# Side-chain requirements of an antibody interface with a peptidase C39-like domain

The antibody Fv considered here covers a surface of strands, flanking helices and a connecting loop on a peptidase C39-like domain-containing protein. One side of this surface presents arginines and hydrophobic groups to the light chain, while the other presents acidic residues and tyrosines to the heavy chain.

Target sequence: MWHKFNPNPRGSSVGDCAVRAVAAATGQSWEQAYIGLAMMGYALGDMPSANRTWGAYLQKRGFKRRLVEADCSTCYTVEDFAREYPRGIYVLGCSGHVLAVVNGEWIDSWDSGAECPIYYWYKED

Starting design: VH: QVQLVQSGAEVKKPGASVKVSCKASGYTSTYHFMHWVRQAPGQGLEWMGRISFKRGNTKYAPRLQDRVTMTRDTSTSTVYMELSSLRSEDTAVYYCARNLGPAQDGMAVWGQGTTVTVSS VL: DVVMTQSPLSLPVTLGQPASISCKSSQSLLFEGWDDNLNWFQQRPGQSPRRLIYKGSDRDSGVPDRFSGSGSGTDFTLKISRVEAEDVGVYYCMQSLQSPYTFGQGTRLEIK

Here is the predicted structure of the unmutated complex.
């Protein structure tokens, strides 16, 4: 089920999907997630929104990464993932987009349920 | 715990077809790939292809693409591999293998194998 | 196709001693700087293959911790810290980065 979420304090529609996903997955505010990603990006010499940067940030906070087997002719969707993982905290990487799935709900500023994840980050119990 | 049980041994003549089944039990996810791997006597392992259980789409090794067909029956949790135009070189043990979830981490669970002998 | 090359092909080992098996791929198996698509399998005499290691170094559930995988990109190693009698069999590496998935030739581990 889609849970609409835009934590941007100005309500802006900008390219902050990594900040939004991290905020949703960690329980941080948009501002806390933004600063954390900015500091990680500065340390790595990369943009805060770079997959390398927000990935390293999640890894430091105890997340692990797994690939999703995807087929060009058939797509395993965000909705399919959320249905199969009704419990837990995940961050899904799609082509050009990142979002959180928390306890079977995909949390995003738009309904990204039809997007196809390539990989996901998860936290071990 | 997922278990894979394959159909029994087959003896075939050159030019015939064989259809091997692989039935899953203990199954908790509908979203996975079933892989098929074969092993000729005294030889290594050869990946033949995979099928998405939920969607039915396939990807085959190019060497076998013209002769292999994989299908599934969602009501019985069973996957089938059919190899046509059999040759003596197709004599092998045929294995099905899958992962336990949506992660693409290879072949965590294997069937017991099905011996197919092709002899004139 | 990605070519996987194992060495040695035959590995006699004394019980309790370490063993090391090398696997090299003809191209990098590292996806996006994070995921090494390299798997290790054990096949005991008369049995189906069993996965030991995935993603280059991650041990499957139920696999003893004397098995470890290391390496990245094109060069990978499977180590057994202390070989036991039950470890006799053939070991295969396999790449799962791109179709067709391809295996190494196998390494036969025997107790001498």
């Amino acid at each position: 089920m889609w849970h609409k979420f835009n934590p941007n304090p100005r309500g802006s529609s900008v390219g902050d999907c990594a900040v939004r996903a991290v905020a949703a997955a960690t329980g941080q505010s948009w501002e806390q997630a933004y600063i954390g990603l900015a500091m990680m990006g500065y340390a790595l010499g990369d943009m805060p929104s770079a997959n390398r940067t927000w990935g390293a940030y999640l890894q430091k906070r105890g997340f692990k990464r797994r690939l999703v087997e995807a087929d060009c002719s058939t797509c395993y969707t965000v909705e399919d993932f959320a249905r199969e993982y009704p419990r837990g905290i995940y961050v899904l990487g799609c082509s050009g987009h990142v979002l959180a799935v928390v306890n079977g709900e995909w949390i995003d500023s738009w309904d990204s349920g039809a997007e196809c994840p390539i990989y996901y980050w998860y936290k071990e119990d | 715990q997922v278990q894979l049980v394959q159909s029994g041994a087959e003896v075939k003549k050159p030019g015939a077809s064989v259809k091997v089944s692989c039935k899953a039990s203990g199954y908790t996810s509908t979203y996975h790939f079933m892989h098929w791997v074969r092993q000729a006597p005294g030889q290594g392992l050869e990946w033949m292809g995979r099928i998405s259980f939920k969607r039915g789409n396939t990807k085959y090794a190019p060497r076998l693409q013209d002769r292999v067909t994989m299908t599934r029956d969602t009501s019985t949790s069973t996957v089938y591999m059919e190899l046509s135009s059999l040759r003596s070189e197709d004599t092998a043990v045929y294995y099905c293998a899958r992962n336990l979830g949506p992660a693409q981490d290879g072949m965590a669970v294997w069937g017991q194998g099905t011996t197919v002998t092709v002899s004139s | 196709d990605v070519v996987m090359t194992q060495s040695p092909l035959s590995l006699p080992v004394t019980l309790g001693q370490p063993a090391s098996i090398s696997c090299k791929s003809s191209q990098s198996l590292l996806f996006e700087g994070w995921d090494d698509n390299l798997n290790w399998f054990q096949q005991r005499p008369g049995q189906s293959p069993r996965r030991l290691i995935y993603k280059g170094s991650d041990r499957d559930s139920g696999v003893p911790d004397r098995f470890s995988g290391s390496g990245s990109g094109t060069d990978f190693t499977l180590k057994i810290s202390r070989v036991e009698a039950e470890d006799v069999g053939v070991y295969y590496c396999m790449q799962s980065l791109q179709s067709p998935y391809t295996f190494g030739q196998g390494t036969r581990l025997e107790i001498k």

All structures and outcomes are computed predictions, untested by experiment. Numbering runs sequentially along each chain rather than following an antibody scheme. Binder residues are marked heavy-chain or light-chain, and unmarked residues belong to the target. Each variant is built on and compared with the working design, the best obtained so far.

## 1. Heavy-chain Y31D + F33Y

In CDR-H1, heavy-chain Tyr31 rests against Tyr76, Asp80 and Glu84, and heavy-chain Phe33 against Glu69. Carrying both changes, the modelled complex appears about as stable as the working design, which is retained.

The aspartate's backbone hydrogen-bonds to Glu84, the new tyrosine bonds to the Asp71 backbone, and light-chain Tyr101 bonds to Glu69. Lost packing and repulsion between the aspartate and Glu84 may offset these additions.

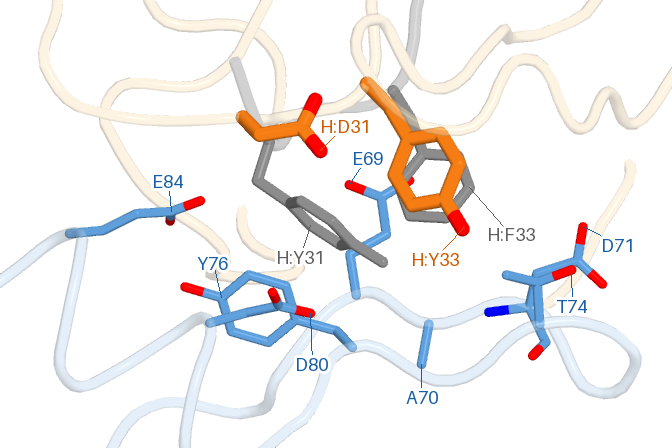
Heavy-chain Y31D + F33Y near Glu69, Asp71 and Glu84, with old side chains gray, new ones orange and target residues blue. Here and below, any dashes link polar atoms that lie close in one sampled model; only those that persist from model to model count as bonds in the text.

## 2. Heavy-chain R50S + light-chain Y54A

The binder is altered at heavy-chain Arg50 in CDR-H2, which forms a salt bridge with Glu69, and at light-chain Tyr54, a framework residue that touches and hydrogen-bonds to Arg66. Its predicted grip stays much as it was, and neither change is kept.

Neither small replacement maintains contact with the target, suggesting that the original interactions contribute little net stability in this setting.

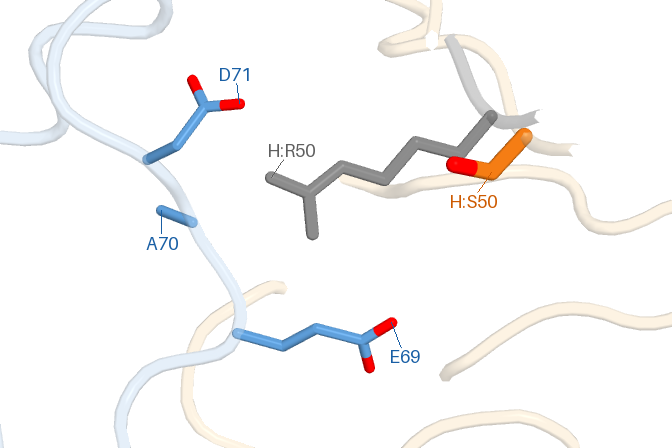
Heavy-chain R50S beside Glu69, Ala70 and Asp71.

## 3. Heavy-chain F33K + P102F

Heavy-chain Phe33 touches Glu69, while heavy-chain Pro102 in CDR-H3 lies against Tyr76 and Tyr85. Scored against the target, the variant shows essentially no change in predicted affinity and is set aside.

The lysine still touches Glu69. The new phenylalanine additionally reaches Val68, Asp80, Phe81 and Glu84, while heavy-chain Ala103 loses Tyr120. The site apparently accommodates a large ring without rewarding the wider contact in this pairing.

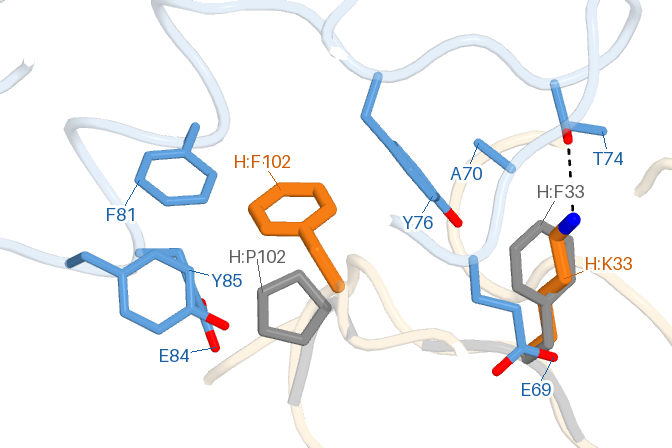
Heavy-chain F33K + P102F with Glu69, Tyr76, Phe81 and Tyr85.

## 4. Light-chain F31V + D35S

In CDR-L1, light-chain Phe31 covers Leu67 and Ile118, and light-chain Asp35 touches Leu67 while forming a salt bridge with Arg65. With the working design as the baseline, the pair sharply lowers predicted affinity and is rejected.

No reliable bound arrangement emerges, so new contacts cannot be assigned. Removing hydrophobic cover and a neighbouring charge pair together is a plausible cause, although the two effects cannot be separated.

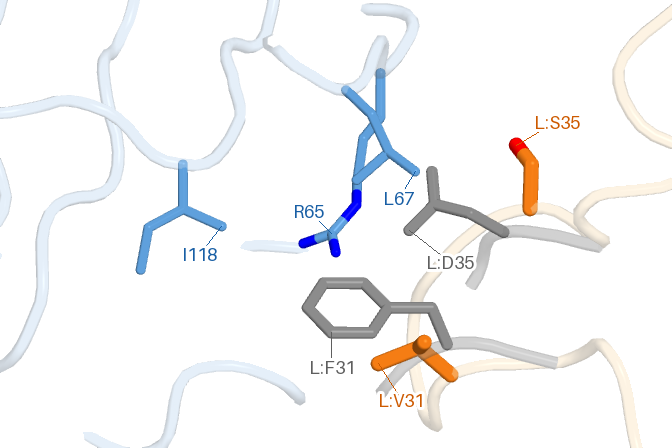
Light-chain F31V + D35S laid onto the earlier pose, beside Arg65, Leu67 and Ile118.

## 5. Heavy-chain F33L

Leucine replaces the ring of heavy-chain Phe33, which lies against Glu69. The computed verdict is neutral, and the working design stands.

Leucine preserves that contact, so aromaticity seems unnecessary here. Heavy-chain Pro102 gains contact with Glu84, while heavy-chain Arg50 loses its bridge to Glu69, again without evident cost.

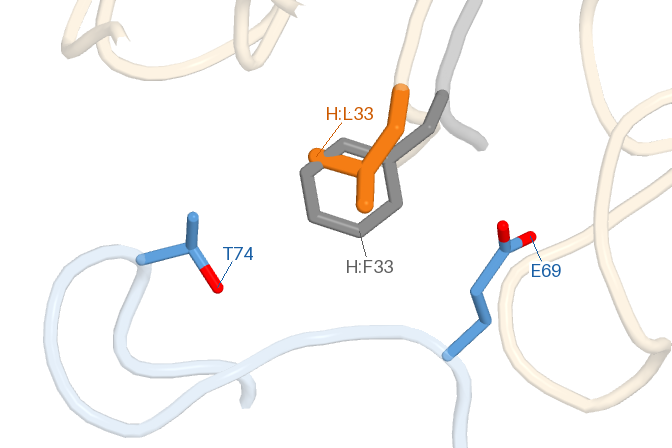
Heavy-chain F33L near Glu69 and Thr74.

## 6. Light-chain E32D + W34D

Light-chain Glu32 pairs with Arg65, and light-chain Trp34 spreads across Gly55, Gln59, Arg65 and Trp121. Predicted binding with aspartate at both CDR-L1 positions worsens greatly, and the variant is discarded.

The binder can no longer be placed with confidence. A small carboxylate is probably a poor substitute for a broad aromatic face, and shortening the glutamate may also compromise its reach to Arg65.

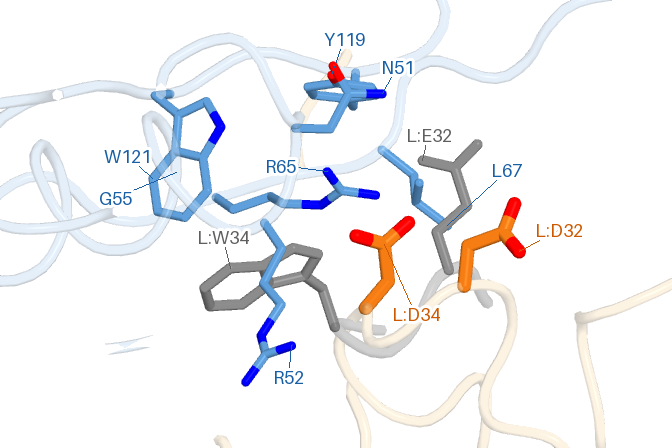
Light-chain E32D + W34D superimposed on the earlier pose, near Gly55, Arg65 and Trp121.

## 7. Light-chain N37D

Light-chain Asn37 in CDR-L1 only grazes Leu67. Carrying aspartate there, the modelled complex appears far less stable than the working design, so asparagine stays.

The bound geometry is uncertain, and the slight original contact does not explain the loss. One possibility is that a partly buried charge is costly to desolvate or disturbs the loop.

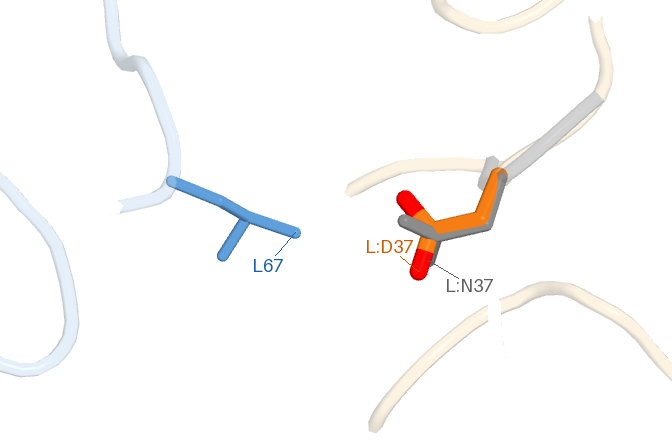
Light-chain N37D laid onto the earlier pose beside Leu67.

## 8. Heavy-chain P102R + light-chain F31M

These changes replace heavy-chain Pro102, against Tyr76 and Tyr85, and light-chain Phe31, against Leu67 and Ile118. The binder's predicted grip loosens severely, and both are dropped.

There is no dependable model of the new contacts. Arginine may bring an unwelcome charge into a site that tolerates phenylalanine, or flexible methionine may cover Leu67 less well than a ring.

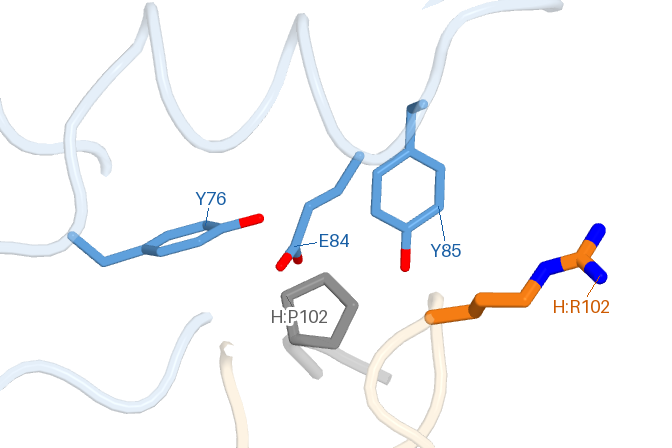
Heavy-chain P102R overlaid on the earlier pose, with Tyr76, Glu84 and Tyr85.

## 9. Heavy-chain N57Y + light-chain W34Y

Heavy-chain Asn57 in CDR-H2 touches Thr74, and light-chain Trp34 spans Gly55, Gln59, Arg65 and Trp121. Scored against the target, the double tyrosine variant shows a loss in predicted affinity and is not kept.

Light-chain Tyr34 retains Arg65 and Trp121 but leaves the helix bearing Gly55 and Gln59. Heavy-chain Tyr57 shifts to Ser73, and heavy-chain Arg55 loses its hydrogen bond to the Cys75 backbone. Either disturbance could be responsible.

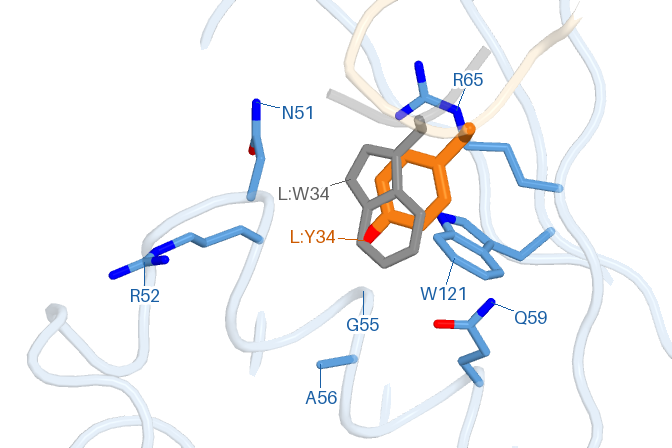
Light-chain W34Y with Gly55, Gln59, Arg65 and Trp121.

## 10. Heavy-chain Y31I

Isoleucine replaces heavy-chain Tyr31, which contacts Tyr76, Asp80 and Glu84. Relative to the working design, the change raises predicted affinity and is carried forward.

The isoleucine makes no persistent target contact in this model, and heavy-chain contacts with Thr74 and Tyr120 lapse. Light-chain Tyr101 gains a hydrogen bond to Glu69, but it also does so in the neutral variant 1. The contacts therefore leave the gain unexplained.

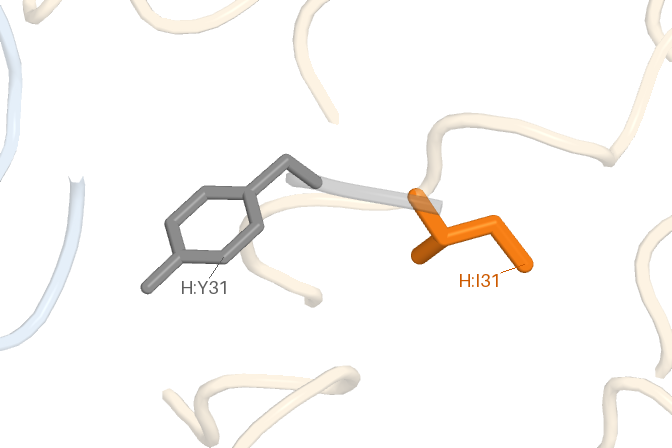
Heavy-chain Y31I, with the old binder laid onto the new pose and no target residue close enough to draw.

## 11. Heavy-chain Q104K + light-chain Y101R

Heavy-chain Gln104 in CDR-H3 lies along Leu67 and Glu69, bonding backbone to backbone with Leu67. Light-chain Tyr101 in CDR-L3 hydrogen-bonds to Glu69. The computed verdict on replacing both is a gain, and the pair joins the working design.

The lysine preserves the glutamine's contacts, while the arginine forms a salt bridge with Glu69. Among other shifts, light-chain Lys55 bonds to Tyr122 and heavy-chain His35 releases Glu69. Added positive charge near this glutamate plausibly helps, although neither change is tested alone.

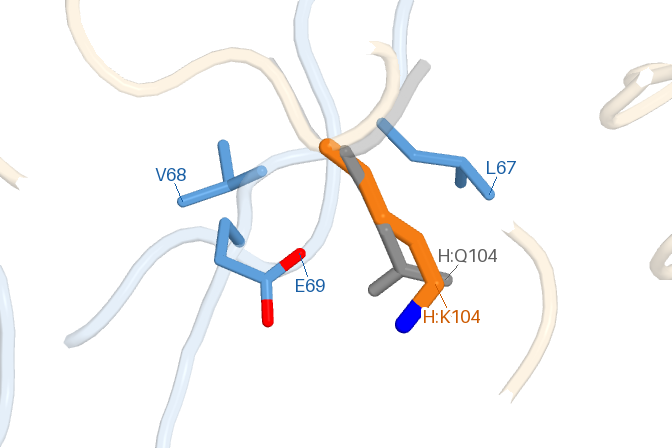
Heavy-chain Q104K alongside Leu67, Val68 and Glu69.

## 12. Light-chain D35N + Y54F

Light-chain Asp35 pairs with Arg65 and touches Leu67, while light-chain Tyr54 leans on Arg66. Predicted binding with these changes worsens, and they are not adopted.

The phenylalanine keeps the Arg66 contact, and the asparagine hydrogen-bonds to the side chain and backbone of Arg65. The missing salt bridge is the likelier cause, implying that neutral hydrogen bonds do not fully replace it.

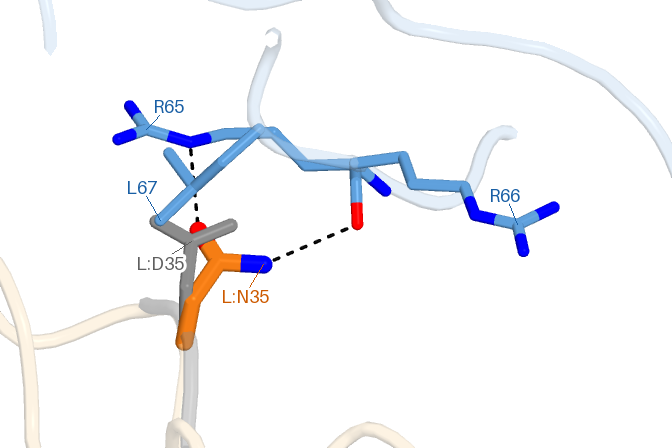
Light-chain D35N beside Arg65, Arg66 and Leu67.

## 13. Heavy-chain P102S

Heavy-chain Pro102 sits against Tyr76 and Tyr85 and shares a backbone hydrogen bond with Glu69. Carrying serine instead, the modelled complex appears less stable than the working design, so proline remains.

Serine keeps the backbone bond and adds hydrogen bonds to Tyr76, Glu84 and Tyr85, but no longer packs against Tyr85. Heavy-chain His32 also loses contacts with Tyr76 and Glu84. A preference for nonpolar side chains would fit this result and those involving phenylalanine and arginine.

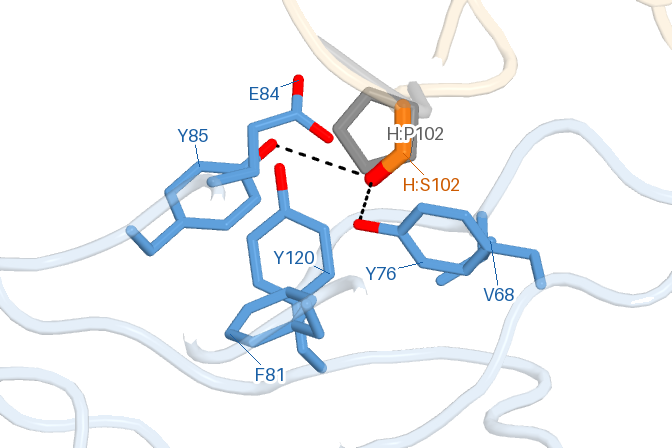
Heavy-chain P102S among Val68, Tyr76, Glu84 and Tyr85.

## 14. Heavy-chain R50Q + light-chain D35A

The binder is altered at heavy-chain Arg50 and light-chain Asp35, the salt-bridge partners of Glu69 and Arg65 respectively. Its predicted grip loosens drastically, and the working design is unchanged.

No trustworthy pose is obtained. Because variant 2 tolerates losing the arginine, albeit in an earlier background, suspicion falls mainly on the aspartate.

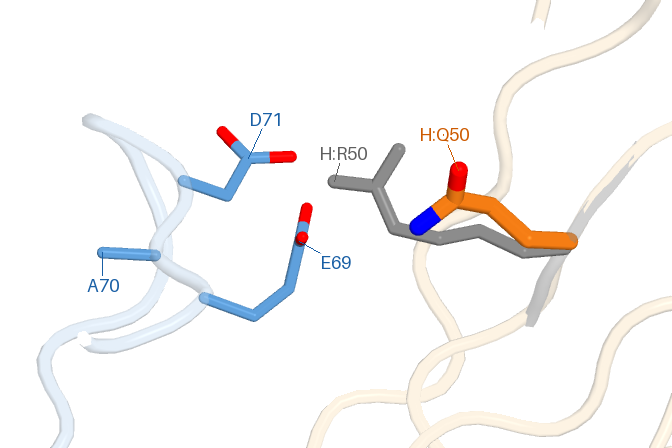
Heavy-chain R50Q placed on the earlier pose, near Glu69, Ala70 and Asp71.

## 15. Heavy-chain F33Y

This change adds a hydroxyl to heavy-chain Phe33, which touches Glu69. Scored against the target, the variant shows no appreciable change in predicted affinity, and phenylalanine is kept.

Tyrosine makes the same contact, and its hydroxyl apparently finds no steady partner on the target.

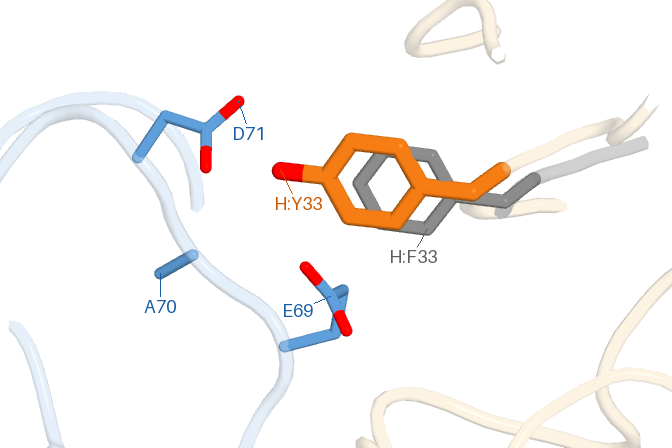
Heavy-chain F33Y near Glu69, Ala70 and Asp71.

## 16. Heavy-chain A103Q + light-chain W34F

Heavy-chain Ala103 in CDR-H3 touches Arg66, and light-chain Trp34 covers Gly55, Ala56, Gln59, Arg65 and Trp121. With the working design as the baseline, the pair raises predicted affinity and is adopted.

The glutamine lies against Arg66 and Tyr120 and hydrogen-bonds to Tyr85 and Tyr120. The phenylalanine trades Ala56 for Arg52, keeping the helix contact that tyrosine loses in variant 9. Heavy-chain Ser29 and Thr30 replace heavy-chain His32 in bonding to Glu84. The glutamine's reach offers a plausible explanation, but the gain belongs to the pair.

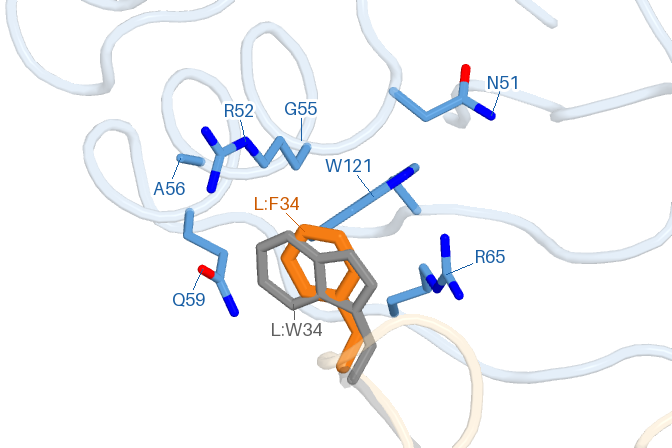
Light-chain W34F with Arg52, Gly55, Gln59, Arg65 and Trp121.

## The resulting design and the target's preferences

Variant 16 is the best design overall, with predicted binding far stronger than at the start. It combines heavy-chain Y31I + A103Q + Q104K with light-chain W34F + Y101R.

Final design: VH: QVQLVQSGAEVKKPGASVKVSCKASGYTSTIHFMHWVRQAPGQGLEWMGRISFKRGNTKYAPRLQDRVTMTRDTSTSTVYMELSSLRSEDTAVYYCARNLGPQKDGMAVWGQGTTVTVSS VL: DVVMTQSPLSLPVTLGQPASISCKSSQSLLFEGFDDNLNWFQQRPGQSPRRLIYKGSDRDSGVPDRFSGSGSGTDFTLKISRVEAEDVGVYYCMQSLQSPRTFGQGTRLEIK

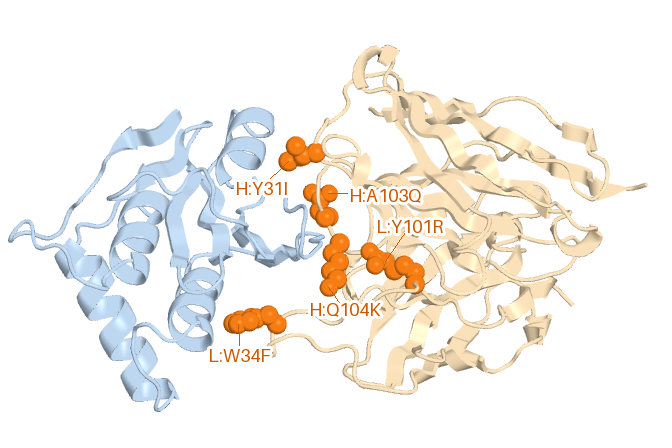
The whole final complex, with the target pale blue, the binder pale orange and side chains that differ from the start as orange spheres.

The predictions favor a binder anchored along Arg65 to Glu69, with CDR-L1 especially sensitive to change. They favor aspartate at light-chain 35 facing Arg65, supported by light-chain Glu32, and phenylalanine at light-chain 31 over Leu67. Light-chain 34 appears to need a hydrophobic ring, phenylalanine or tryptophan, spanning the helix and Trp121. Because these preferences come from paired changes, each remains an inference.

In CDR-H3, the models favor a nonpolar residue such as proline at heavy-chain 102, a glutamine reaching Tyr85 and Tyr120 at heavy-chain 103, and heavy-chain Lys104 together with light-chain Arg101 near Glu69. Isoleucine is preferred at heavy-chain 31, where the final model places it against Tyr76, Asp80 and Glu84, while heavy-chain 33 tolerates varied side chains.

The predictions argue against neutralizing light-chain Asp35, introducing aspartate at light-chain 34 or 37, and placing serine or arginine at heavy-chain 102, where nonpolar packing appears to be worth more than additional hydrogen bonds.